# Minibinder variants against a Flavobacteriaceae fibronectin type III domain-containing protein

Target: MRKLFYFMLVGLMLNCSSSNDDDNNSDNNTPIDEETCQTPQALSASVSSNLVTISWYDGNGSDLFNIEYGPLGFTLGNGTTINSSETYKDLIGLPSETTYDFYVRANCGGTETSEWAGPHSFVTD

Starting binder: QKELKKIYRIVQKEMLSLVLKKNPNSQQKIQAQKINRQFNKQYKKLKKSKSKKVVKIILPLYLKKYKKILQ

The predicted pose of the binder on its target:
């Protein structure tokens, strides 16, 4: 296992990583190229008592995400805005038994941001 | 650190592909997301580090753990 793991790692690094650009070819079903500010994916929420943890997958290695949430069906721009430096955010003290939507986008440096992902709905306890 | 970011993106893309394709149950989703969070935290630490050997070893270990959760 460890020997196989190391070997695959080295092969990957030696094969492609140093000179390639994933060249354009594998693009049909893959996200746009590696240099594009990618929108967060696989948004989810975990609800336990008065704690909601919203989470997503990042494709950029971003250090900042903008989040907007509000009641089910709210219009983006009219909700509550918060930020996170991680791929998750804890929301505490939301009204119980209430459905919310959230959106999230990545900040990729300078003024560059991704498109907004969402809405993703969750119901508080 | 273009090399570090490239490794990050490869691992993250694979994690995302697995969670979307494997149709995990609730417990698997929770555990997979915990590993995803740890992976991203580790990446942020490595961006500040000068050691490239750690990159080659540590980041792929998260993928191994992730695959075990999702089977």
């Amino acid at each position: 296992m460890r020997k196989l793991f190391y070997f695959m790692l080295v092969g990957l690094m030696l094969n492609c990583s140093s000179s390639n650009d994933d060249d354009n070819n594998s693009d049909n079903n893959t996200p746009i190229d590696e240099e594009t500010c990618q929108t967060p994916q696989a948004l989810s929420a975990s609800v336990s008592s008065n704690l909601v943890t919203i989470s997503w997958y990042d494709g950029n290695g971003s250090d900042l995400f903008n989040i907007e949430y509000g009641p089910l069906g709210f219009t983006l721009g009219n909700g509550t805005t918060i930020n996170s430096s991680e791929t998750y955010k804890d929301l505490i003290g939301l009204p119980s038994e209430t459905t919310y939507d959230f959106y999230v986008r990545a900040n990729c440096g300078g003024t560059e941001t991704s498109e907004w992902a969402g809405p993703h709905s969750f119901v508080t306890d | 650190q273009k090399e570090l970011k490239k490794i990050y993106r490869i691992v993250q893309k694979e994690m995302l592909s697995l969670v979307l394709k494997k149709n995990p149950n609730s417990q698997q989703k929770i555990q997979a997301q915990k590993i995803n969070r740890q992976f991203n935290k580790q990446y942020k630490k490595l961006k500040k580090s000068k050691s490239k050997k750690v990159v080659k070893i540590i980041l792929p270990l998260y993928l191994k753990k992730y695959k075990k959760i999702l089977q």

All structures and effects described here come from computational predictions of the interface, not from measurements.

## The middle of helix 2 and the start of helix 3

The first variant combined N36W, I57D and P60M. In the starting binder, which served as the reference, Asn36 hydrogen-bonded to the backbone of target Trp56 and lay against target Tyr57. Binder Ile57 grazed target Phe5, and Pro60 rested on target Phe5 and Leu9. Predicted binding was greatly reduced, and no reliable pose emerged. Tryptophan may have been too bulky for the asparagine's site, although any of the three mutations could have contributed.

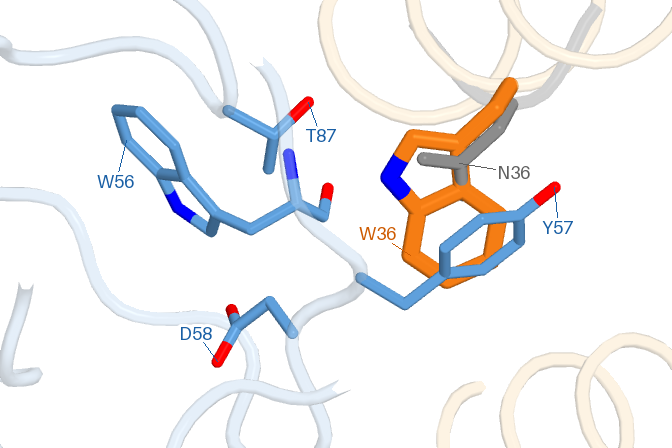
N36W (old side chain gray, new orange) is overlaid on the earlier pose with target Trp56, Tyr57, Asp58 and Thr87 (blue). Throughout, dashed lines are the polar contacts of just the one model drawn; only those that persist from model to model count as bonds in the text.

Y43L replaced a helix 2 tyrosine that lay against target Gly61. This variant was a far poorer predicted binder, with no trustworthy placement on the target. Glycine leaves its backbone exposed, and a flat ring probably covered that surface better than a branched leucine could.

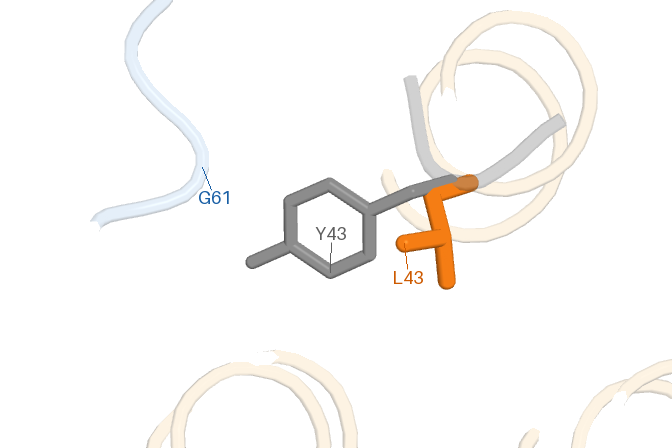
Y43L is overlaid on the earlier pose beside target Gly61.

A32N, K56M and P60L came next. Binder Ala32 had just reached target Tyr57, loop residue Lys56 had brushed target Phe5, and Pro60 had contacted target Phe5 and Leu9. The combination was computed to be highly unfavorable and left the pose uncertain. Proline may have helped shape the start of helix 3, but neither of its replacements was tested alone.

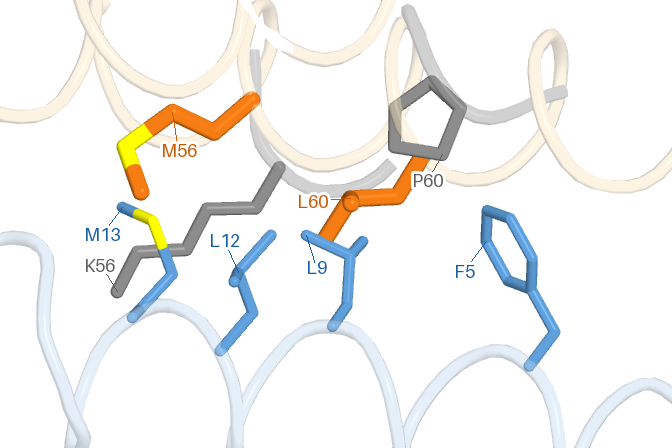
P60L and K56M are overlaid on the earlier pose with target Phe5, Leu9, Leu12 and Met13.

N36M changed only the asparagine that bonded to the target's Trp56 backbone and touched its Tyr57. The variant was expected to be a much weaker binder, and its position could not be established. Like tryptophan, methionine is larger than asparagine and lacks its amide, so the site appeared to suit a compact polar side chain.

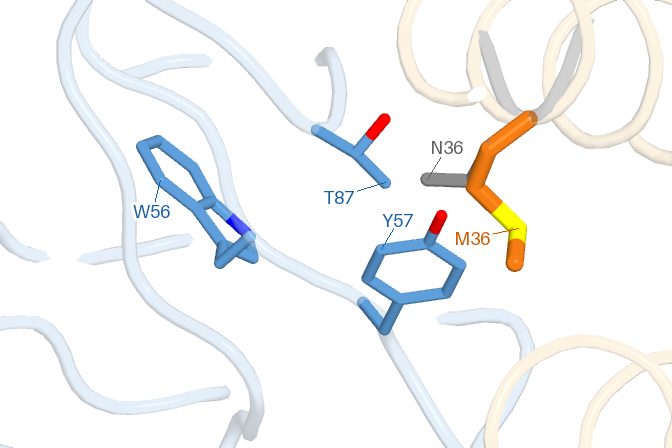
N36M is overlaid on the earlier pose with target Trp56, Tyr57 and Thr87.

## Helix 1 and outlying positions

K6R, L16M and A32K were introduced together. Binder Lys6 had no consistent partner, Leu16 sat against target Gln41 and Tyr57, and Ala32 lightly touched the same tyrosine. Predicted binding fell sharply, leaving no dependable pose. A flexible methionine might have fitted less snugly than leucine, or lysine might have crowded the alanine's site.

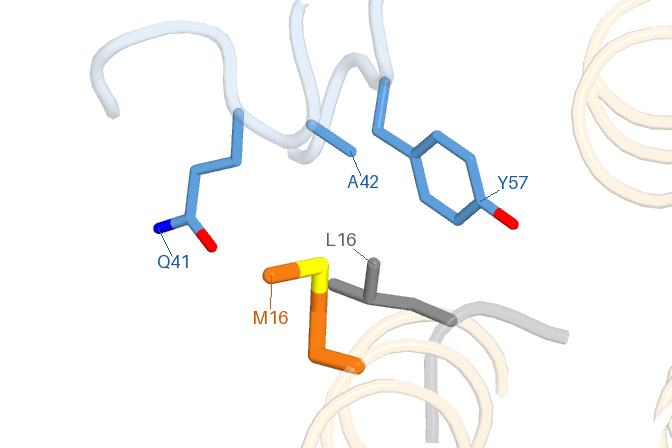
L16M is shown with target Gln41, Ala42 and Tyr57.

K5R, V19L and K56R each preserved the character of a side chain. Binder Lys5 had grazed target Asn60, Val19 had rested on target Tyr57, and Lys56 had brushed target Phe5. Predicted binding was improved, and this variant became the reference. Arg5 still only grazed Asn60, Leu19 stayed against Tyr57, and Arg56 had no persistent contact. The longer leucine may have covered the tyrosine better, but the contacts did not single out a cause.

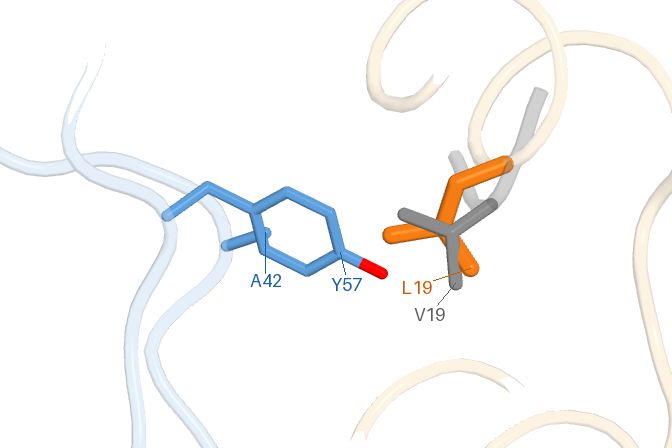
V19L is shown with target Ala42 and Tyr57.

R9Q, I10V and Q12L all fell in helix 1. In the new reference, Arg9 skimmed target Glu35, Thr36, Gln38, Gly59 and Asn60, Ile10 had no regular partner, and Gln12 lightly touched target residues 57–59. The result was a much poorer predicted binder without a reliable pose. Removing a positive charge and a polar amide near acidic target residues could have been costly, even though the original contacts were light.

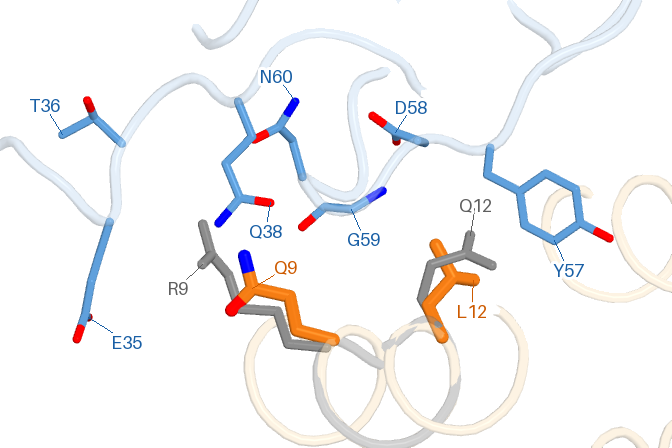
R9Q and Q12L are overlaid on the earlier pose with target Glu35, Thr36, Gln38, Tyr57, Asp58, Gly59 and Asn60.

Q38L altered a helix 2 residue that made no lasting contact with the target. Predicted binding was essentially unchanged, and the reference was kept. Leucine found no partner either, as would be expected outside the interface. Elsewhere, binder Lys41 gained a salt bridge to target Glu86, while Lys44 lost a hydrogen bond to target Ser85.

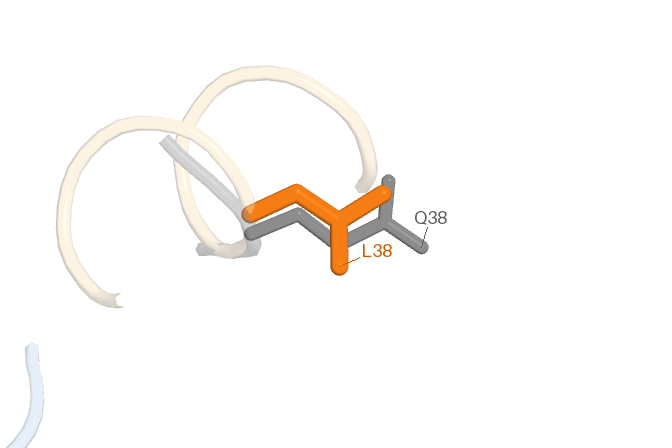
Q38L is shown with no target residue close enough to draw.

The next variant carried Y8H, R9L and L61R. Binder Tyr8 had hydrogen-bonded to target Asp58 and covered target Gly59, Asn60 and Gly61. Arg9 had made only glancing contacts, and Leu61 none that persisted. These mutations were computed to be strongly unfavorable, with no well-defined pose. The shorter histidine may have failed to reproduce the tyrosine's bond and packing, though the loss of Arg9 was also a candidate.

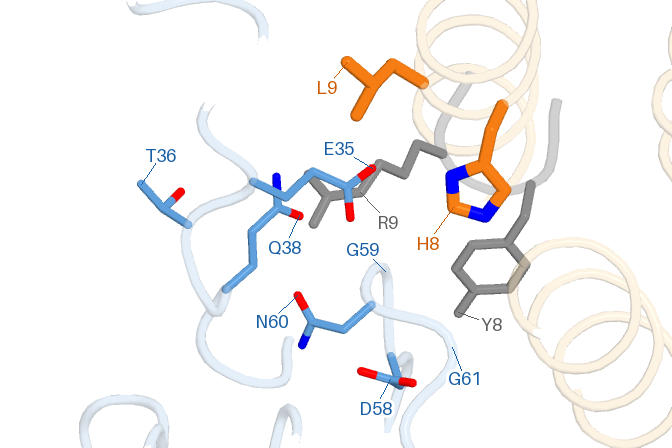
Y8H and R9L are shown with target Glu35, Thr36, Gln38, Asp58, Gly59, Asn60 and Gly61.

I57K put a charge in the binder loop before helix 3, where Ile57 no longer touched the target consistently. The variant was expected to bind about as well as the reference and was not adopted. Lysine also made no regular contact, suggesting that this position did not need a hydrophobic side chain.

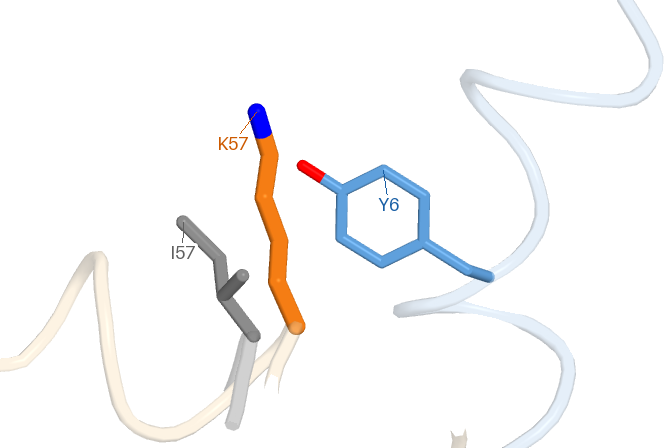
I57K is shown with target Tyr6.

## The target-facing side of helix 2 and nearby sites

N40Y enlarged a helix 2 residue that had rested only on target Thr87. This gave a better predicted binder, which became the reference. Tyr40 hydrogen-bonded to the backbones of target Ser62 and Ser85 and packed against target Phe65, Glu86 and Thr87. Its ring apparently filled space that asparagine had left open while bringing a hydroxyl within reach of the backbone.

Other contacts changed as well. Binder Arg5 gained a hydrogen bond to the target's Asn60 backbone, and Gln12 bonded to the target's Asp58 backbone and settled against its Tyr57. Binder Lys44 lost a hydrogen bond to target Ser85, and Lys47 lost one to the target's Gly61 backbone.

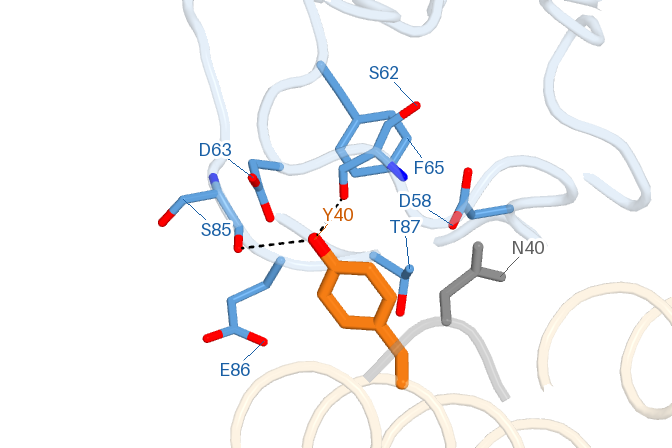
N40Y is shown with target Asp58, Ser62, Asp63, Phe65, Ser85, Glu86 and Thr87.

R37Q, K44Q and K47R ran along the same helix. Binder Arg37 had hydrogen-bonded to target Ser55 and lain against target Tyr88, Lys44 had bonded to the target's Ser85 backbone, and Lys47 had formed a salt bridge with target Asp63. Predicted binding stayed about level, so the reference stood. Gln37 kept only the Tyr88 contact, Gln44 bonded to the backbones of target Gly61 and Ser62 and touched Asp63, and Arg47 preserved the salt bridge. Binder Asn36 lost its bond to the target's Trp56 backbone. The new polar contacts may have offset the losses.

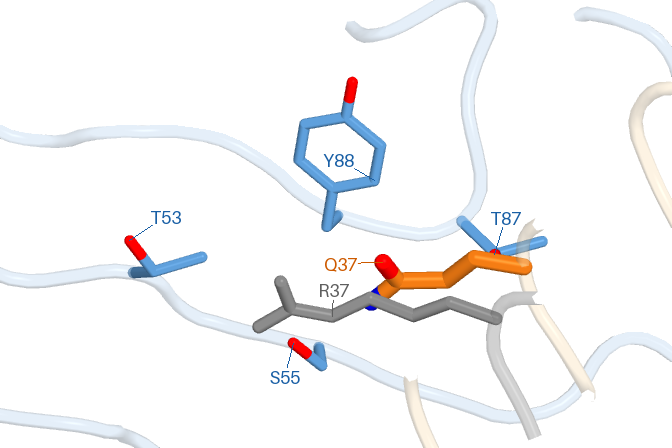
R37Q is shown with target Thr53, Ser55, Thr87 and Tyr88.

I30E in helix 2 was combined with I57K in the loop and K65I in helix 3. None of the original residues had a steady target partner. The variant was expected to be a stronger binder and became the reference. The pose shifted, with Glu30 just reaching target Ser46, Lys57 brushing target Phe5, and Ile65 still lacking a partner. These faint contacts did not explain the gain. I57K alone had been neutral in an earlier reference, so the other mutations or the combination may have mattered.

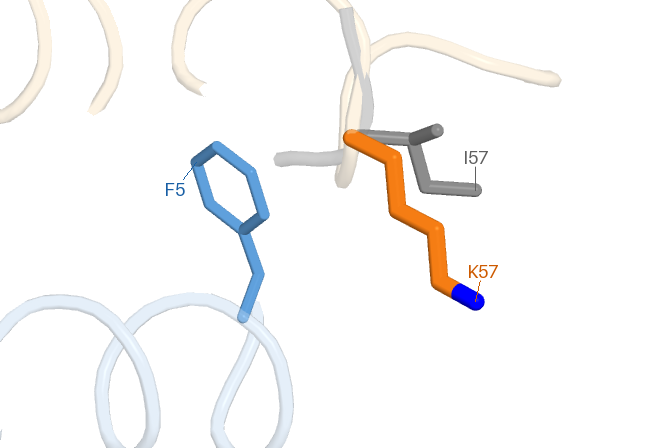
I57K is shown with target Phe5, with the old binder overlaid on the new pose.

R5N, R37P and K57H followed. Binder Arg5 had bonded to the target's Asn60 backbone, Arg37 had engaged target Ser55 and Tyr88, and Lys57 had grazed target Phe5. Predicted binding was severely reduced, and the binder could not be placed with confidence. Glutamine had been tolerated at position 37, so proline's tendency to disrupt a helix was a likelier cause than the loss of that arginine. The other two mutations could also have contributed.

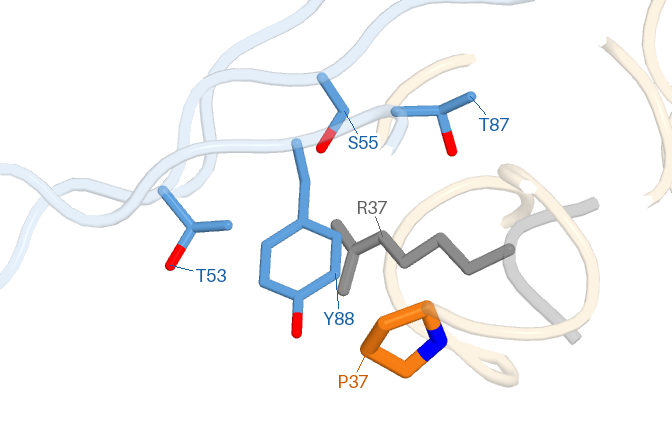
R37P is overlaid on the earlier pose with target Thr53, Ser55, Thr87 and Tyr88.

## The edges of the interface

Q33R lengthened a helix 2 side chain that had leaned on target Ser55. It was computed to be roughly neutral and was not carried forward. In a shifted pose, Arg33 hydrogen-bonded to target Ser44 and lay against it. Trading one serine for another apparently offered no net advantage.

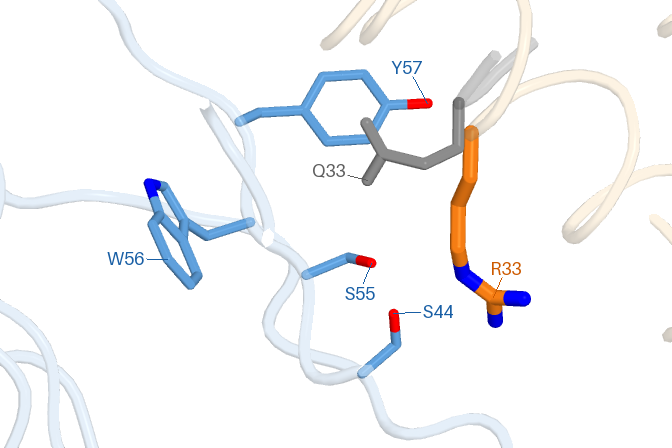
Q33R is shown with target Ser44, Ser55, Trp56 and Tyr57.

Q33R was then joined by I10E and L20K. In the reference, Gln33 touched target Ser55, Ile10 contacted target Met13 and Ile32, and Leu20 had no stable partner. Predicted binding was again about unchanged, and the reference remained. The pose moved, Arg33 again bonded to target Ser44, and neither Glu10 nor Lys20 held a contact. Binder Asn36 lost its bond to the target's Trp56 backbone. The hydrophobic contacts of Ile10 thus seemed dispensable in this setting.

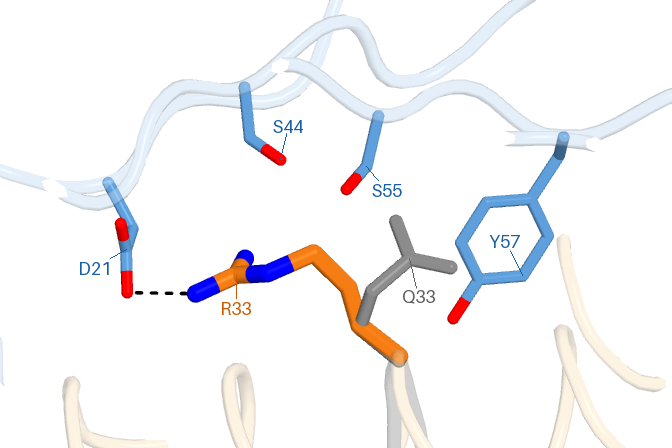
Q33R is shown with target Asp21, Ser44, Ser55 and Tyr57, with the old binder overlaid on the new pose.

R5S, K41L and K57Y each removed a positive charge. Binder Arg5 had bonded to the target's Asn60 backbone, Lys41 had formed a salt bridge with target Glu86, and Lys57 had lightly touched target Phe5. This was a far poorer predicted binder. In the altered pose, Ser5 only grazed target Glu34, and Leu41 and Tyr57 had no lasting partners. Binder Arg9 and Asn36 also lost their bonds to the backbones of target Glu34 and Trp56, respectively. Weaker attraction to the acidic target was a plausible cause, though no single mutation could be blamed.

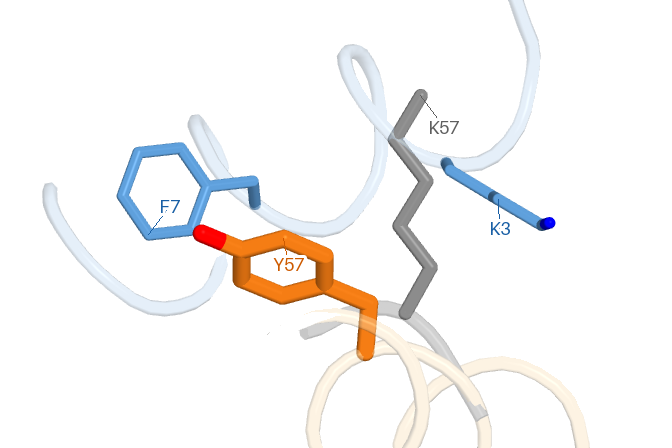
K57Y is shown with target Lys3 and Phe7, with the old binder overlaid on the new pose.

Q12K, S17D and R37I were tried together. Binder Gln12 had packed against target Tyr57 and Asp58 and bonded to the latter's backbone, Ser17 had no regular partner, and Arg37 had engaged target Ser55 and Tyr88. Expected binding was similar to that of the reference, which was retained. The pose shifted, Lys12 and Ile37 kept the packing without the hydrogen bonds, and Asp17 stayed unpaired. Compensation may have come from binder Arg5, which gained a salt bridge to target Glu35, and Gln33, which gained hydrogen bonds to target Ser44 and Ser55.

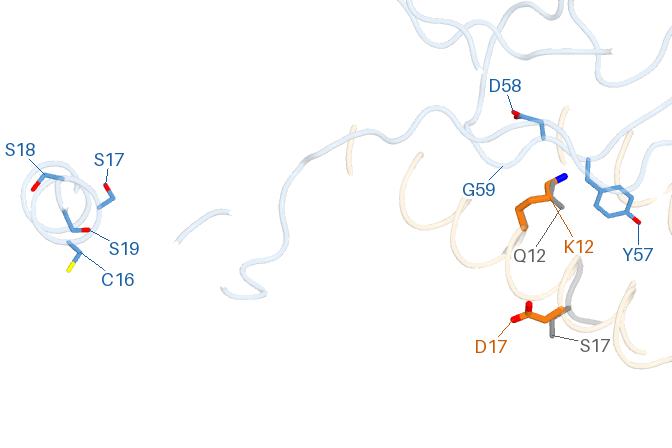
Q12K and S17D are shown with target Cys16, Ser17, Ser18, Ser19, Tyr57, Asp58 and Gly59.

E14Q neutralized a helix 1 glutamate that had no consistent target contact. Predicted binding was effectively unchanged, and the mutation was not kept. The pose shifted, but glutamine found no partner either, suggesting that this charge mattered little.

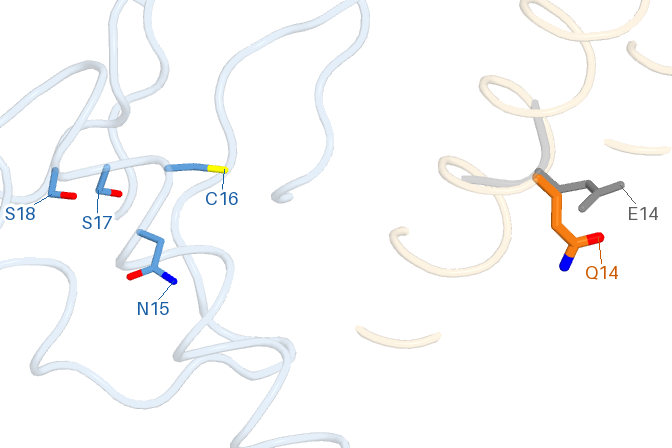
E14Q is shown with target Asn15, Cys16, Ser17 and Ser18.

## The whole interface

The best design carried K5R, V19L, I30E, N40Y, K56R, I57K and K65I. It was a far better predicted binder than the starting design, with a confidently modelled interface.

Final binder: QKELRKIYRIVQKEMLSLLLKKNPNSQQKEQAQKINRQFYKQYKKLKKSKSKKVVRKILPLYLKIYKKILQ

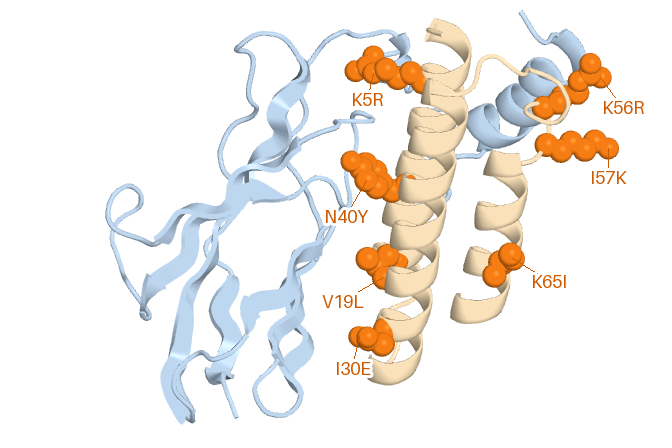
The final complex shows the target in pale blue, the binder in pale orange and the side chains that differ from the start as orange spheres.

The predictions favored a binder built around target residues 56–63 and 85–88. Binder Leu16, Leu19 and Tyr66 packed against target Tyr57, while tyrosines at binder positions 8 and 43 covered the glycine-rich target loop, with Tyr8 also bonding to target Asp58. Single mutations gave the clearest guidance, favoring a compact amide at binder position 36, an aromatic ring at 43, and a tyrosine at 40 that both packed and reached the target backbone.

Around that core, the predictions favored long, positively charged side chains: binder Arg5 and Arg9 for bonds to the target backbone, and Lys41 and Lys47 for salt bridges to target Glu86 and Asp63. Binder positions 10, 12, 14, 33, 37, 38 and 44 accepted some change. The predictions argued against large hydrophobic residues at 36, leucine at 43 and removing several positive charges at once. Proline within helix 2 and replacements of binder Ala32 or Pro60 also looked risky, although these appeared only in combinations.